Target, a CBS domain-containing protein from bacteria: MRIADILTYKGRTVHTVLPYSDVEAAVHALHGAGVGALLVCDDDGKICGIVSERDIVRALVTRGSQLLRASVADVMTRNVATCGPDDSLTHAMAQMTRGRFRHLPVLDKGELVGLVSIGDLVKHRLREMELQTGVLRDLVIAKS
Binder, a 63-residue minibinder, before any change: MSERARRRRERVRAYYIALGLADDPDDEAAEDRIIDALRRRDFPAVDRLSAEHRERRERRRAQ

Backbone model:
Amino acid sequence: MRIADILTYKGRTVHTVLPYSDVEAAVHALHGAGVGALLVCDDDGKICGIVSERDIVRALVTRGSQLLRASVADVMTRNVATCGPDDSLTHAMAQMTRGRFRHLPVLDKGELVGLVSIGDLVKHRLREMELQTGVLRDLVIAKS
Amino acid sequence: MSERARRRRERVRAYYIALGLADDPDDEAAEDRIIDALRRRDFPAVDRLSAEHRERRERRRAQ
């Protein structure tokens, strides 16, 4: 299974925020879009970083609620790794594991075509295993 | 919740831990509660839950 297959199920929409926006605006955008992360892009469309609900919460725990007035640039993850639509799920998962990040923008010939999360990859990997290895059979056995 | 659904969630969590993306399930559960409060815009709850989580982590490190 390839990243392009994930985008078929998930959709290709990428929700973005400007690095100069405050964290509260990012929280609003996350909630309004029903997503766990936003891609941070400047006015030229250049990828600056990723900001996630979990990163914001971890920052709130350590820095307090004044964080909500800080800029997205102050809390975002920089040095964003990317993947291509033809990359395998296992390659992308290994990339996320080595880099300890949970989100990966998808570029096709330099164009942003999606954003995948480790949750997206795990969901589809577990479904793939259920179809091939009988994971559902193991669940039924454990219940009986 | 069914026993089958619970076992599936446990397996997903175990897979996250194996990937090195989830360190402590109690910490992640506390973070999830803060995320839920943040989604509701319940900022007093966000502050309270954040302080409780910070305090619990400090007690654990001191032991």

The site on the target is a groove-like mix of greasy and charged surface. Its helices supply oily residues (V27, V57, L60, V61, L68, M93, I118, V122, L126) and several basic ones, among them R54 and R58, while its loops add R100 and R102. The starting binder meets this with three helices. Helix 1 lays V12, Y15 and Y16 near the target's M93, I118, V122 and L126. The loop after it holds L21 beside the target's I118. Helix 2 points E31 and D32 at the target's arginines and sets I34, I35 and L38 against its V27 and V57. Helix 3 places F43 on the target's L68, and S50, H53 and R54 on its V61.

Every structure and outcome here is computed, not measured, so each effect on binding is a prediction read from a model, and whether any of these designs really binds is unknown. Each mutant is compared with the incumbent, the best design so far, and replaces it only if it is predicted to be better.

Q: F43 sits at the start of the binder's helix 3. What does F43->W do, trading one aromatic ring for a larger one?

A: The change is predicted to be beneficial, and W43 joins the incumbent. F43 packs against the target's L68; W43 keeps that contact and also reaches the target's V27. The likely reason is size, since a bigger aromatic surface can cover two oily residues at once. The model also shows new salt bridges elsewhere, from the binder's D23 to the target's R100 and from E28 to R54 and R58, which may contribute.

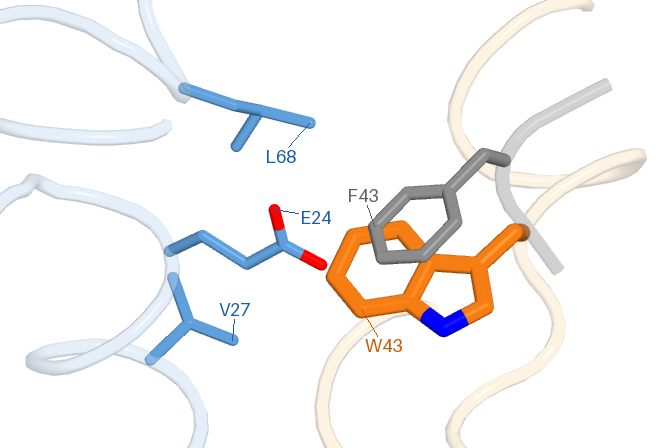
F43->W near the target's E24, V27 and L68, with the old side chain in gray, the new one in orange and the target's residues in blue. Only one of the repeated predictions is pictured each time, with dashes for its possible hydrogen bonds; the text counts only contacts that most of the models share.

Q: V12 lies on the binder's helix 1. How does V12->I, which adds one carbon to an oily side chain, compare with the incumbent?

A: It is predicted to be neutral, so V12 stays. Both side chains pack on the target's V122, and the extra carbon brings no new partner. Y15 loses its contact with the target's L126, yet the ranking hardly moves. Valine probably already covers this spot about as well as isoleucine does.

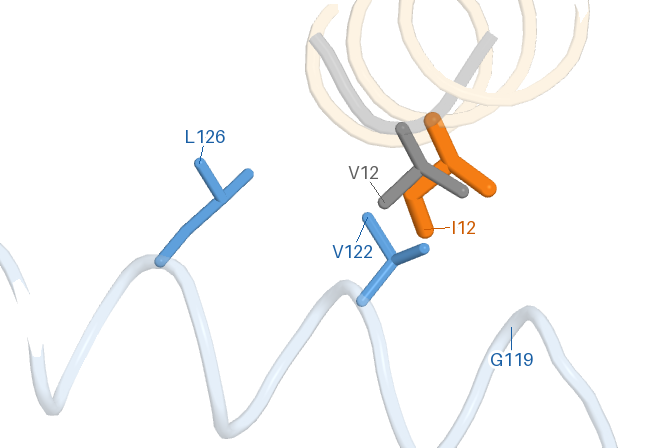
V12->I near the target's G119, V122 and L126.

Q: R8 is close to the beginning of helix 1. What follows from R8->S, which swaps a long, positively charged side chain for a short, polar one?

A: Little changes: the mutant is predicted to be neutral, and the incumbent keeps R8. In the starting model R8 pairs with the target's E130, but in the incumbent it lies close to the target's R127, a like charge. S8 has no steady contact with the target. Losing an arginine that sits near another positive charge probably costs little. L19 and L21 pick up packing on the target's I118 and R100, without a visible gain in rank.

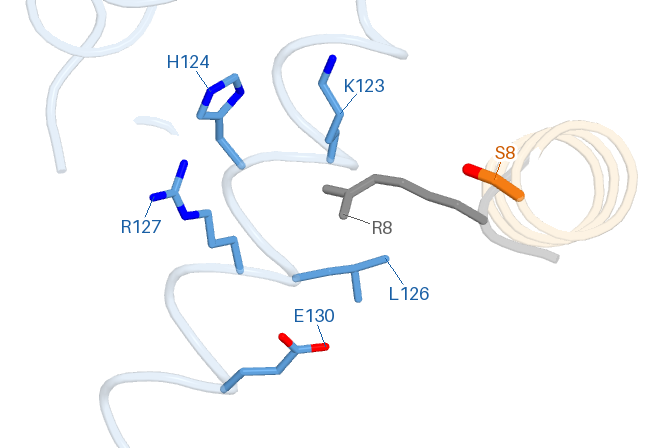
R8->S near the target's K123, H124, L126, R127 and E130.

Q: At the same position, what does R8->A do, removing both charge and polarity?

A: This one is also predicted to be neutral, and R8 remains. A8, like S8, makes no steady contact with the target. Taken with the serine mutant, this suggests that the interface doesn't depend on a side chain here.

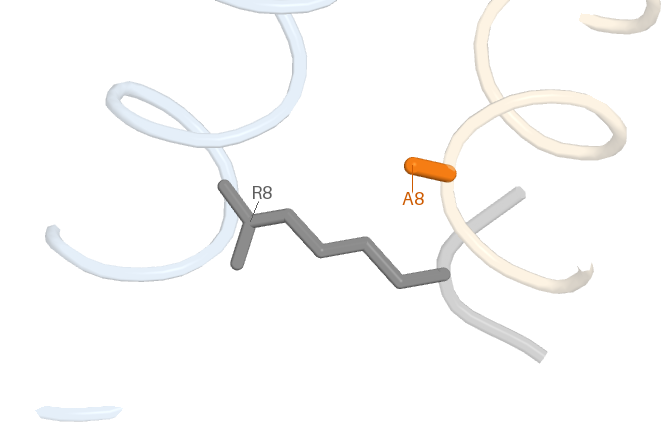
R8->A, with the old binder laid onto the new pose and no target residue close enough to be drawn.

Q: Y16 sits further along helix 1. Does Y16->L, which gives up an aromatic ring and its hydroxyl for a smaller oily side chain, shift the prediction?

A: No, the change is predicted to be neutral, and Y16 stays in the incumbent. Tyrosine and leucine both pack on the target's I118, so an oily contact survives either way. Elsewhere the charges rearrange: D23 pairs with the target's R58 instead of R100, and E28 loses its bridges to R54 and R58. Why that loss leaves the ranking level is not clear from the contacts.

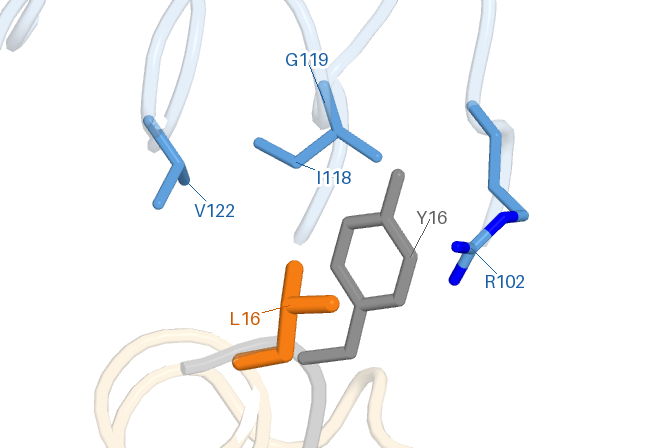
Y16->L near the target's R102, I118, G119 and V122.

Q: Now take several changes together, V12->H/A22->V/R41->G/H53->Q. They fall on helix 1, on the loop after it, on the loop before helix 3, and on helix 3. What is their joint effect?

A: The mutant is predicted to be beneficial, and all four changes are carried forward. H12 still packs on the target's V122 and adds its K123. V22 stays at the edge of the target's R102, as A22 did. G41 gives up R41's hydrogen bond and packing with the target's H31, while Q53 holds the same contact with V61 that H53 had. Y16, L19 and L21 also gain packing, on the target's V122, M93 and R100. The wider reach of H12 may help, but the changes came as a set, so none can be credited alone.

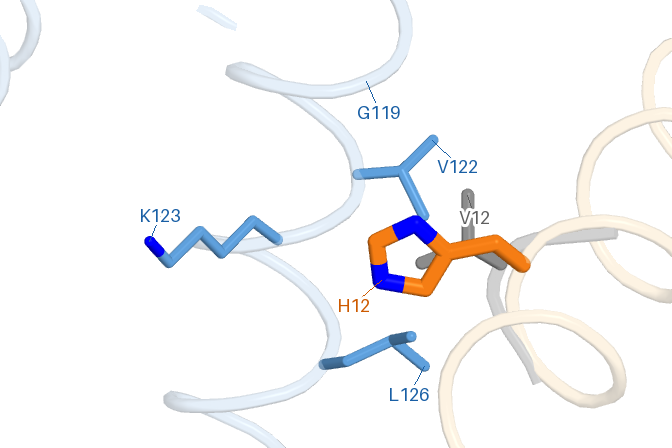
V12->H near the target's G119, V122, K123 and L126.

Q: E28 opens the binder's helix 2. What happens with E28->D, which keeps the negative charge on a side chain one carbon shorter?

A: The prediction is neutral, and E28 is retained. Both acids form salt bridges with the target's R54 and R102. Since charge and partners are both preserved, the shorter reach seems to matter little here.

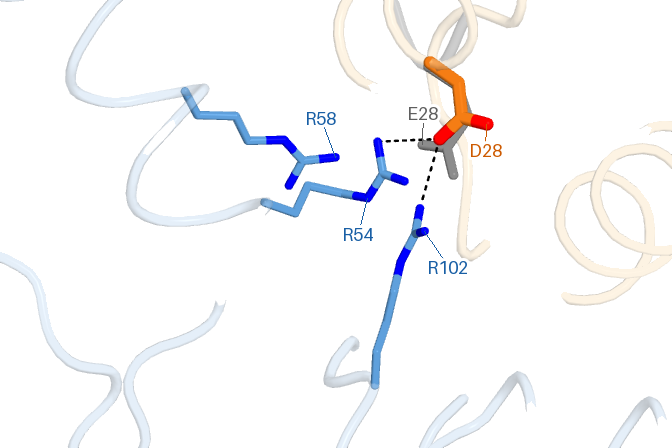
E28->D near the target's R54, R58 and R102.

Q: Consider D23->K/I35->L/L38->S/S50->Y, spread over the first loop, helix 2 and helix 3. How does this mutant fare?

A: It is predicted to be strongly deleterious, and the incumbent stands. In the incumbent, D23 bridges to the target's R100, I35 packs on E53, R54 and V57, L38 packs on V27, and S50 packs on V61. The model can't place the mutant reliably, so no new contacts can be read. K23 would bring a positive charge towards an arginine, and S38 would put a polar group where an oily one sat. Either could hurt, but the set doesn't show which change does the damage.

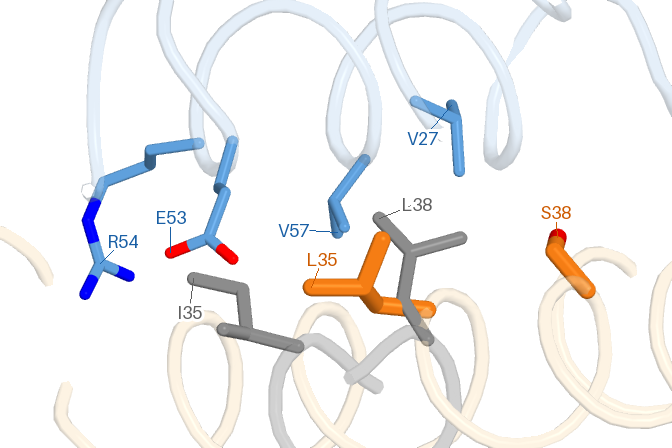
I35->L and L38->S, the mutant laid onto the earlier design's pose, near the target's V27, E53, R54 and V57.

Q: What of R11->K/Y15->N/Y16->L/L19->I, all on helix 1?

A: Together they are predicted to be neutral, and none is kept. R11 grazes the target's L126 and E130, and K11 loses even that. Y15 packs on the target's M93, V122 and L126, while N15 holds only V122. L16 keeps I118 but not V122, and I19 moves from M93 to I118. H12 also loses its contacts with V122 and K123, while L21 gains a backbone hydrogen bond to R100. So much lost packing might be expected to cost more, and the contacts don't explain why it doesn't.

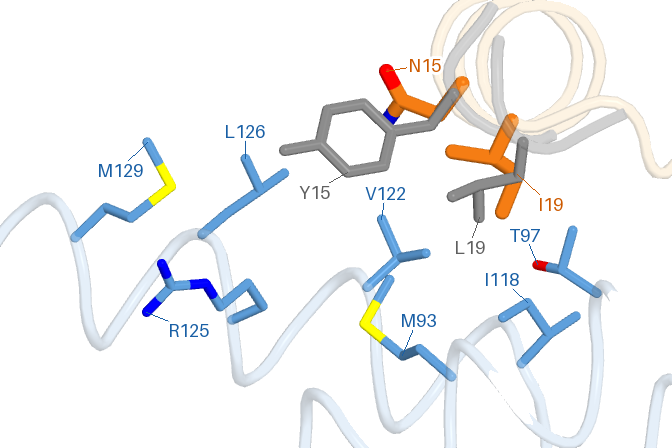
Y15->N and L19->I near the target's M93, T97, I118, V122, R125, L126 and M129.

Q: D32 is on helix 2. What does D32->E do, keeping the charge but lengthening the side chain by one carbon?

A: The change is predicted to be deleterious, so D32 stays. D32 forms a salt bridge with the target's R54, whereas E32 only brushes against that arginine. Charge alone appears not to be enough here; the longer acid seems to fit the pairing less well.

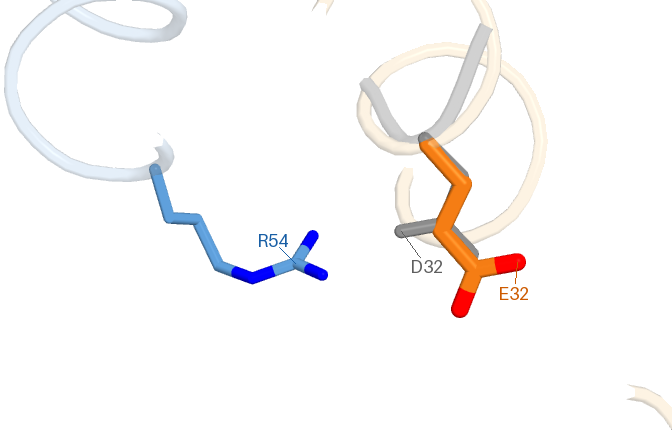
D32->E near the target's R54.

Q: Y15 faces the target from helix 1. How does Y15->I do, with a compact, wholly oily side chain in place of an aromatic one with a hydroxyl?

A: It is predicted to be beneficial, and I15 enters the incumbent. Y15 packs on the target's M93, V122 and L126; I15 keeps V122 and L126 and lets M93 go. The gain comes despite one contact fewer, perhaps because an oily side chain with no polar group suits these oily neighbors.

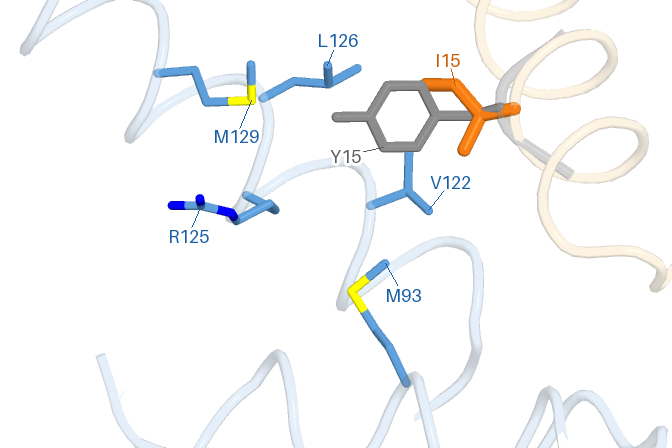
Y15->I near the target's M93, V122, R125, L126 and M129.

Q: D47 is on helix 3. Does it matter if D47->Q replaces the charge with a neutral, polar side chain?

A: Apparently not: the mutant is predicted to be neutral, and D47 stays. Before and after, the residue only grazes the target's S65. With so slight a contact, there is probably little for the charge to do.

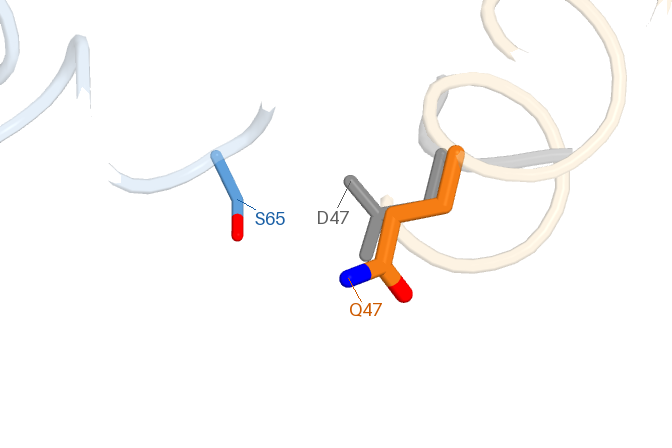
D47->Q near the target's S65.

Q: Back on helix 2, what does D32->F do, putting a large, uncharged ring in place of the acid?

A: It is predicted to be strongly deleterious, and D32 is kept. The salt bridge with the target's R54 disappears, F32 finds no steady contact of its own, and the binder's E31 loses its packing on R54. An oily ring can't offer the negative charge that the arginine pairs with, which probably explains much of the fall.

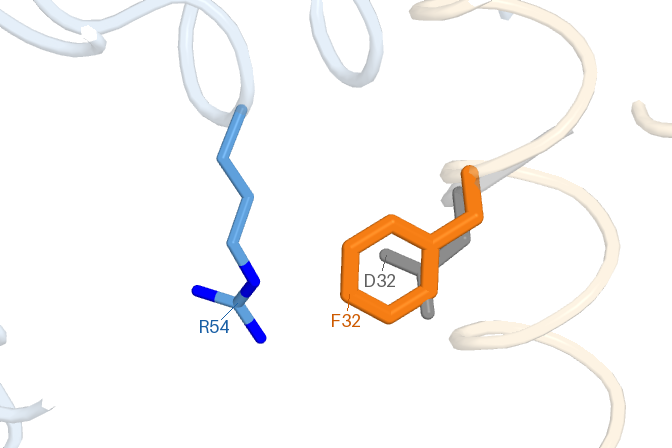
D32->F near the target's R54.

Q: Next comes Y16->R/L21->K/E28->I/E31->K, across helix 1, the loop and helix 2. What is the result?

A: This mutant is predicted to be strongly deleterious, and nothing is carried forward. In the incumbent, Y16 packs on the target's I118, and L21 packs on R100 and I118 while its backbone bonds to R102. E28 bridges to R54, R58 and R102, and E31 to R54 and R58. The mutant has no dependable pose. The set removes two acids and adds three positive charges near a basic patch, so repulsion is a reasonable suspicion, though no single change can be blamed.

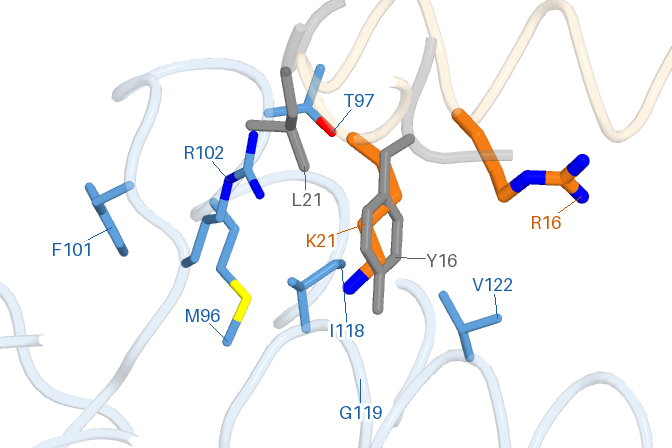
L21->K and Y16->R, the mutant laid onto the earlier design's pose, near the target's M96, T97, F101, R102, I118, G119 and V122.

Q: How about I17->V/L21->I/E28->D/S50->K, where three of the four changes are conservative?

A: Even so, it is predicted to be strongly deleterious, and the incumbent is unchanged. I17 has no steady contact with the target, L21 and E28 hold the contacts just described, and S50 packs on the target's V61. Again the model gives no trustworthy pose. E28->D was neutral alone in an earlier incumbent, so it is a less likely culprit. K50, a long charged side chain at an oily contact, is a suspect, but the set doesn't prove it.

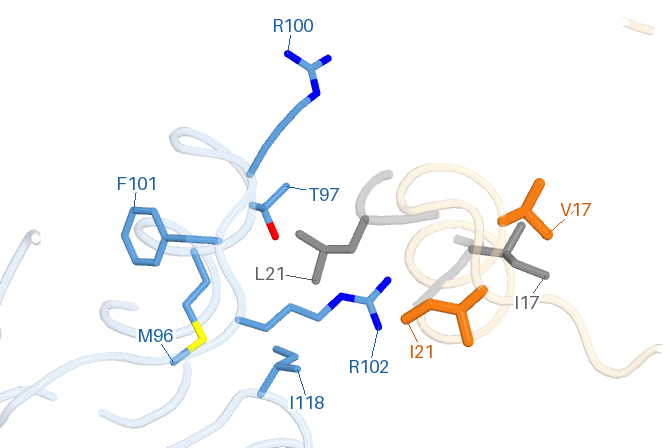
L21->I and I17->V, the mutant laid onto the earlier design's pose, near the target's M96, T97, R100, F101, R102 and I118.

Q: What does D47->E do on helix 3, keeping the charge and adding length?

A: It is predicted to be neutral, and D47 remains. E47, like D47 and Q47, only skims the target's S65. Neither charge nor length seems to count for much at this position.

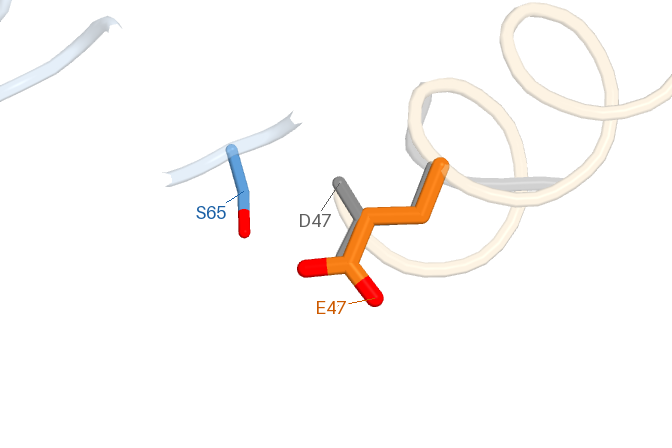
D47->E near the target's S65.

Q: Then there is H12->S/D32->R/V46->I/R54->W, one change on helix 1, one on helix 2 and two on helix 3. Where does it land?

A: The mutant is predicted to be strongly deleterious, and the incumbent holds. H12 packs on the target's V122 and K123, D32 bridges to the target's R54, and V46 lightly touches L60. The binder's own R54 packs on the target's V61 and hydrogen-bonds to its backbone. None of this can be traced in the mutant, whose pose is unreliable. R32 would set a positive charge against the target's arginine, a likely source of trouble, but the other changes may share in it.

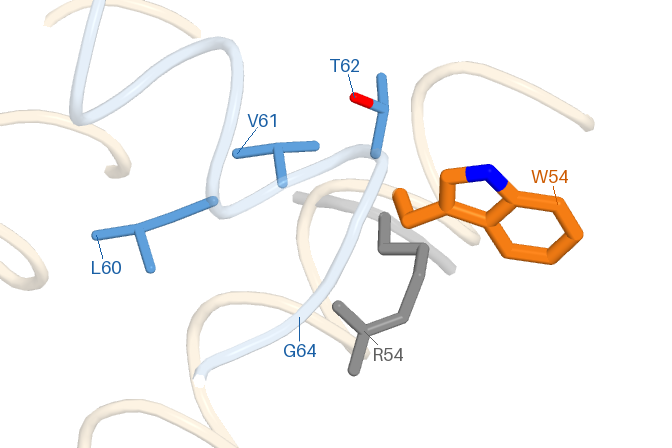
R54->W near the target's L60, V61, T62 and G64.

Q: What does E28->L do by itself, replacing the acid with an oily side chain of similar size?

A: The change is predicted to be strongly deleterious, and E28 stays. E28 forms salt bridges with the target's R54, R58 and R102; L28 merely touches R54, and L21 loses its packing on R100. Since aspartate was tolerated here, the negative charge is probably what matters.

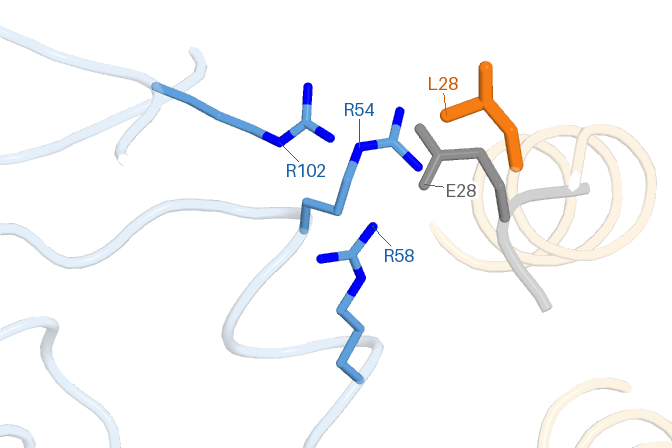
E28->L near the target's R54, R58 and R102.

Q: I34 lies on helix 2. What comes of I34->F, a larger, aromatic side chain in an oily position?

A: It is predicted to be strongly deleterious, and I34 is kept. I34 packs on the target's V57; F34 keeps that contact and adds L60 and V61. S50 trades its packing on V61 for a hydrogen bond to the backbone of L60, and the binder's R57 gains packing on V61. The contact list grows while the prediction falls, so contacts don't explain the result. The ring may simply be too bulky for the space.

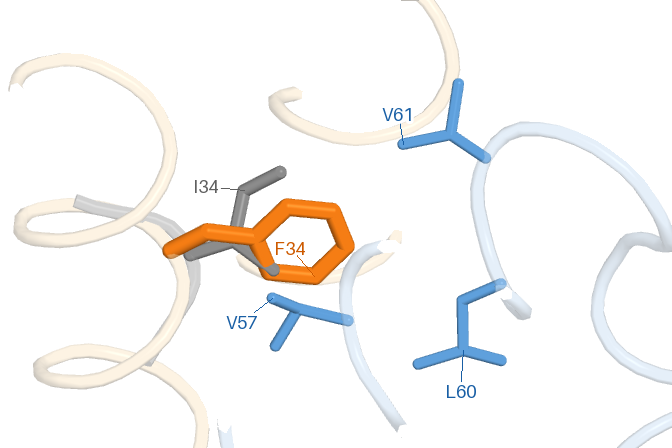
I34->F near the target's V57, L60 and V61.

Q: Which design is the overall best, and what does it carry?

A: It is the incumbent that gained I15, predicted to be far better than the starting binder. It combines V12->H/Y15->I/A22->V/R41->G/F43->W/H53->Q.

Best design: MSERARRRRERHRAIYIALGLVDDPDDEAAEDRIIDALRRGDWPAVDRLSAEQRERRERRRAQ

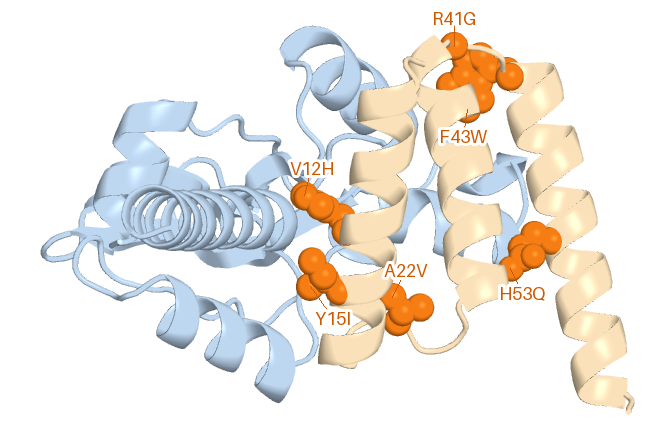
The whole final complex, with the target in pale blue, the binder in pale orange and the side chains that differ from the start as orange spheres.

Q: What does this target want from a binder?

A: Above all, the predictions favor negative charge on helix 2, facing the target's R54, R58 and R102. Position 28 needs an acid: aspartate does as well as glutamate, and leucine fails. Position 32 is stricter and favors aspartate, since glutamate is worse and phenylalanine far worse. E31 makes similar bridges, but it was changed only within a failing set, so its own weight is unproven.

The oily contacts want side chains that fit. Tryptophan is favored at 43, against the target's V27 and L68, and isoleucine at 15, against V122 and L126. Position 34 favors isoleucine over phenylalanine, so more bulk isn't always better. Position 16 accepts tyrosine or leucine. At 12, valine and isoleucine rank alike, and histidine arrived with a favorable set. L21, I35, L38, S50 and the binder's R54 all touch the target, but they were altered only in sets that failed, so keeping them is the cautious choice. Positions 8 and 47 look free to vary.

What to avoid is an oily side chain in place of the acids at 28 and 32, and, more tentatively, added positive charge near the target's arginines.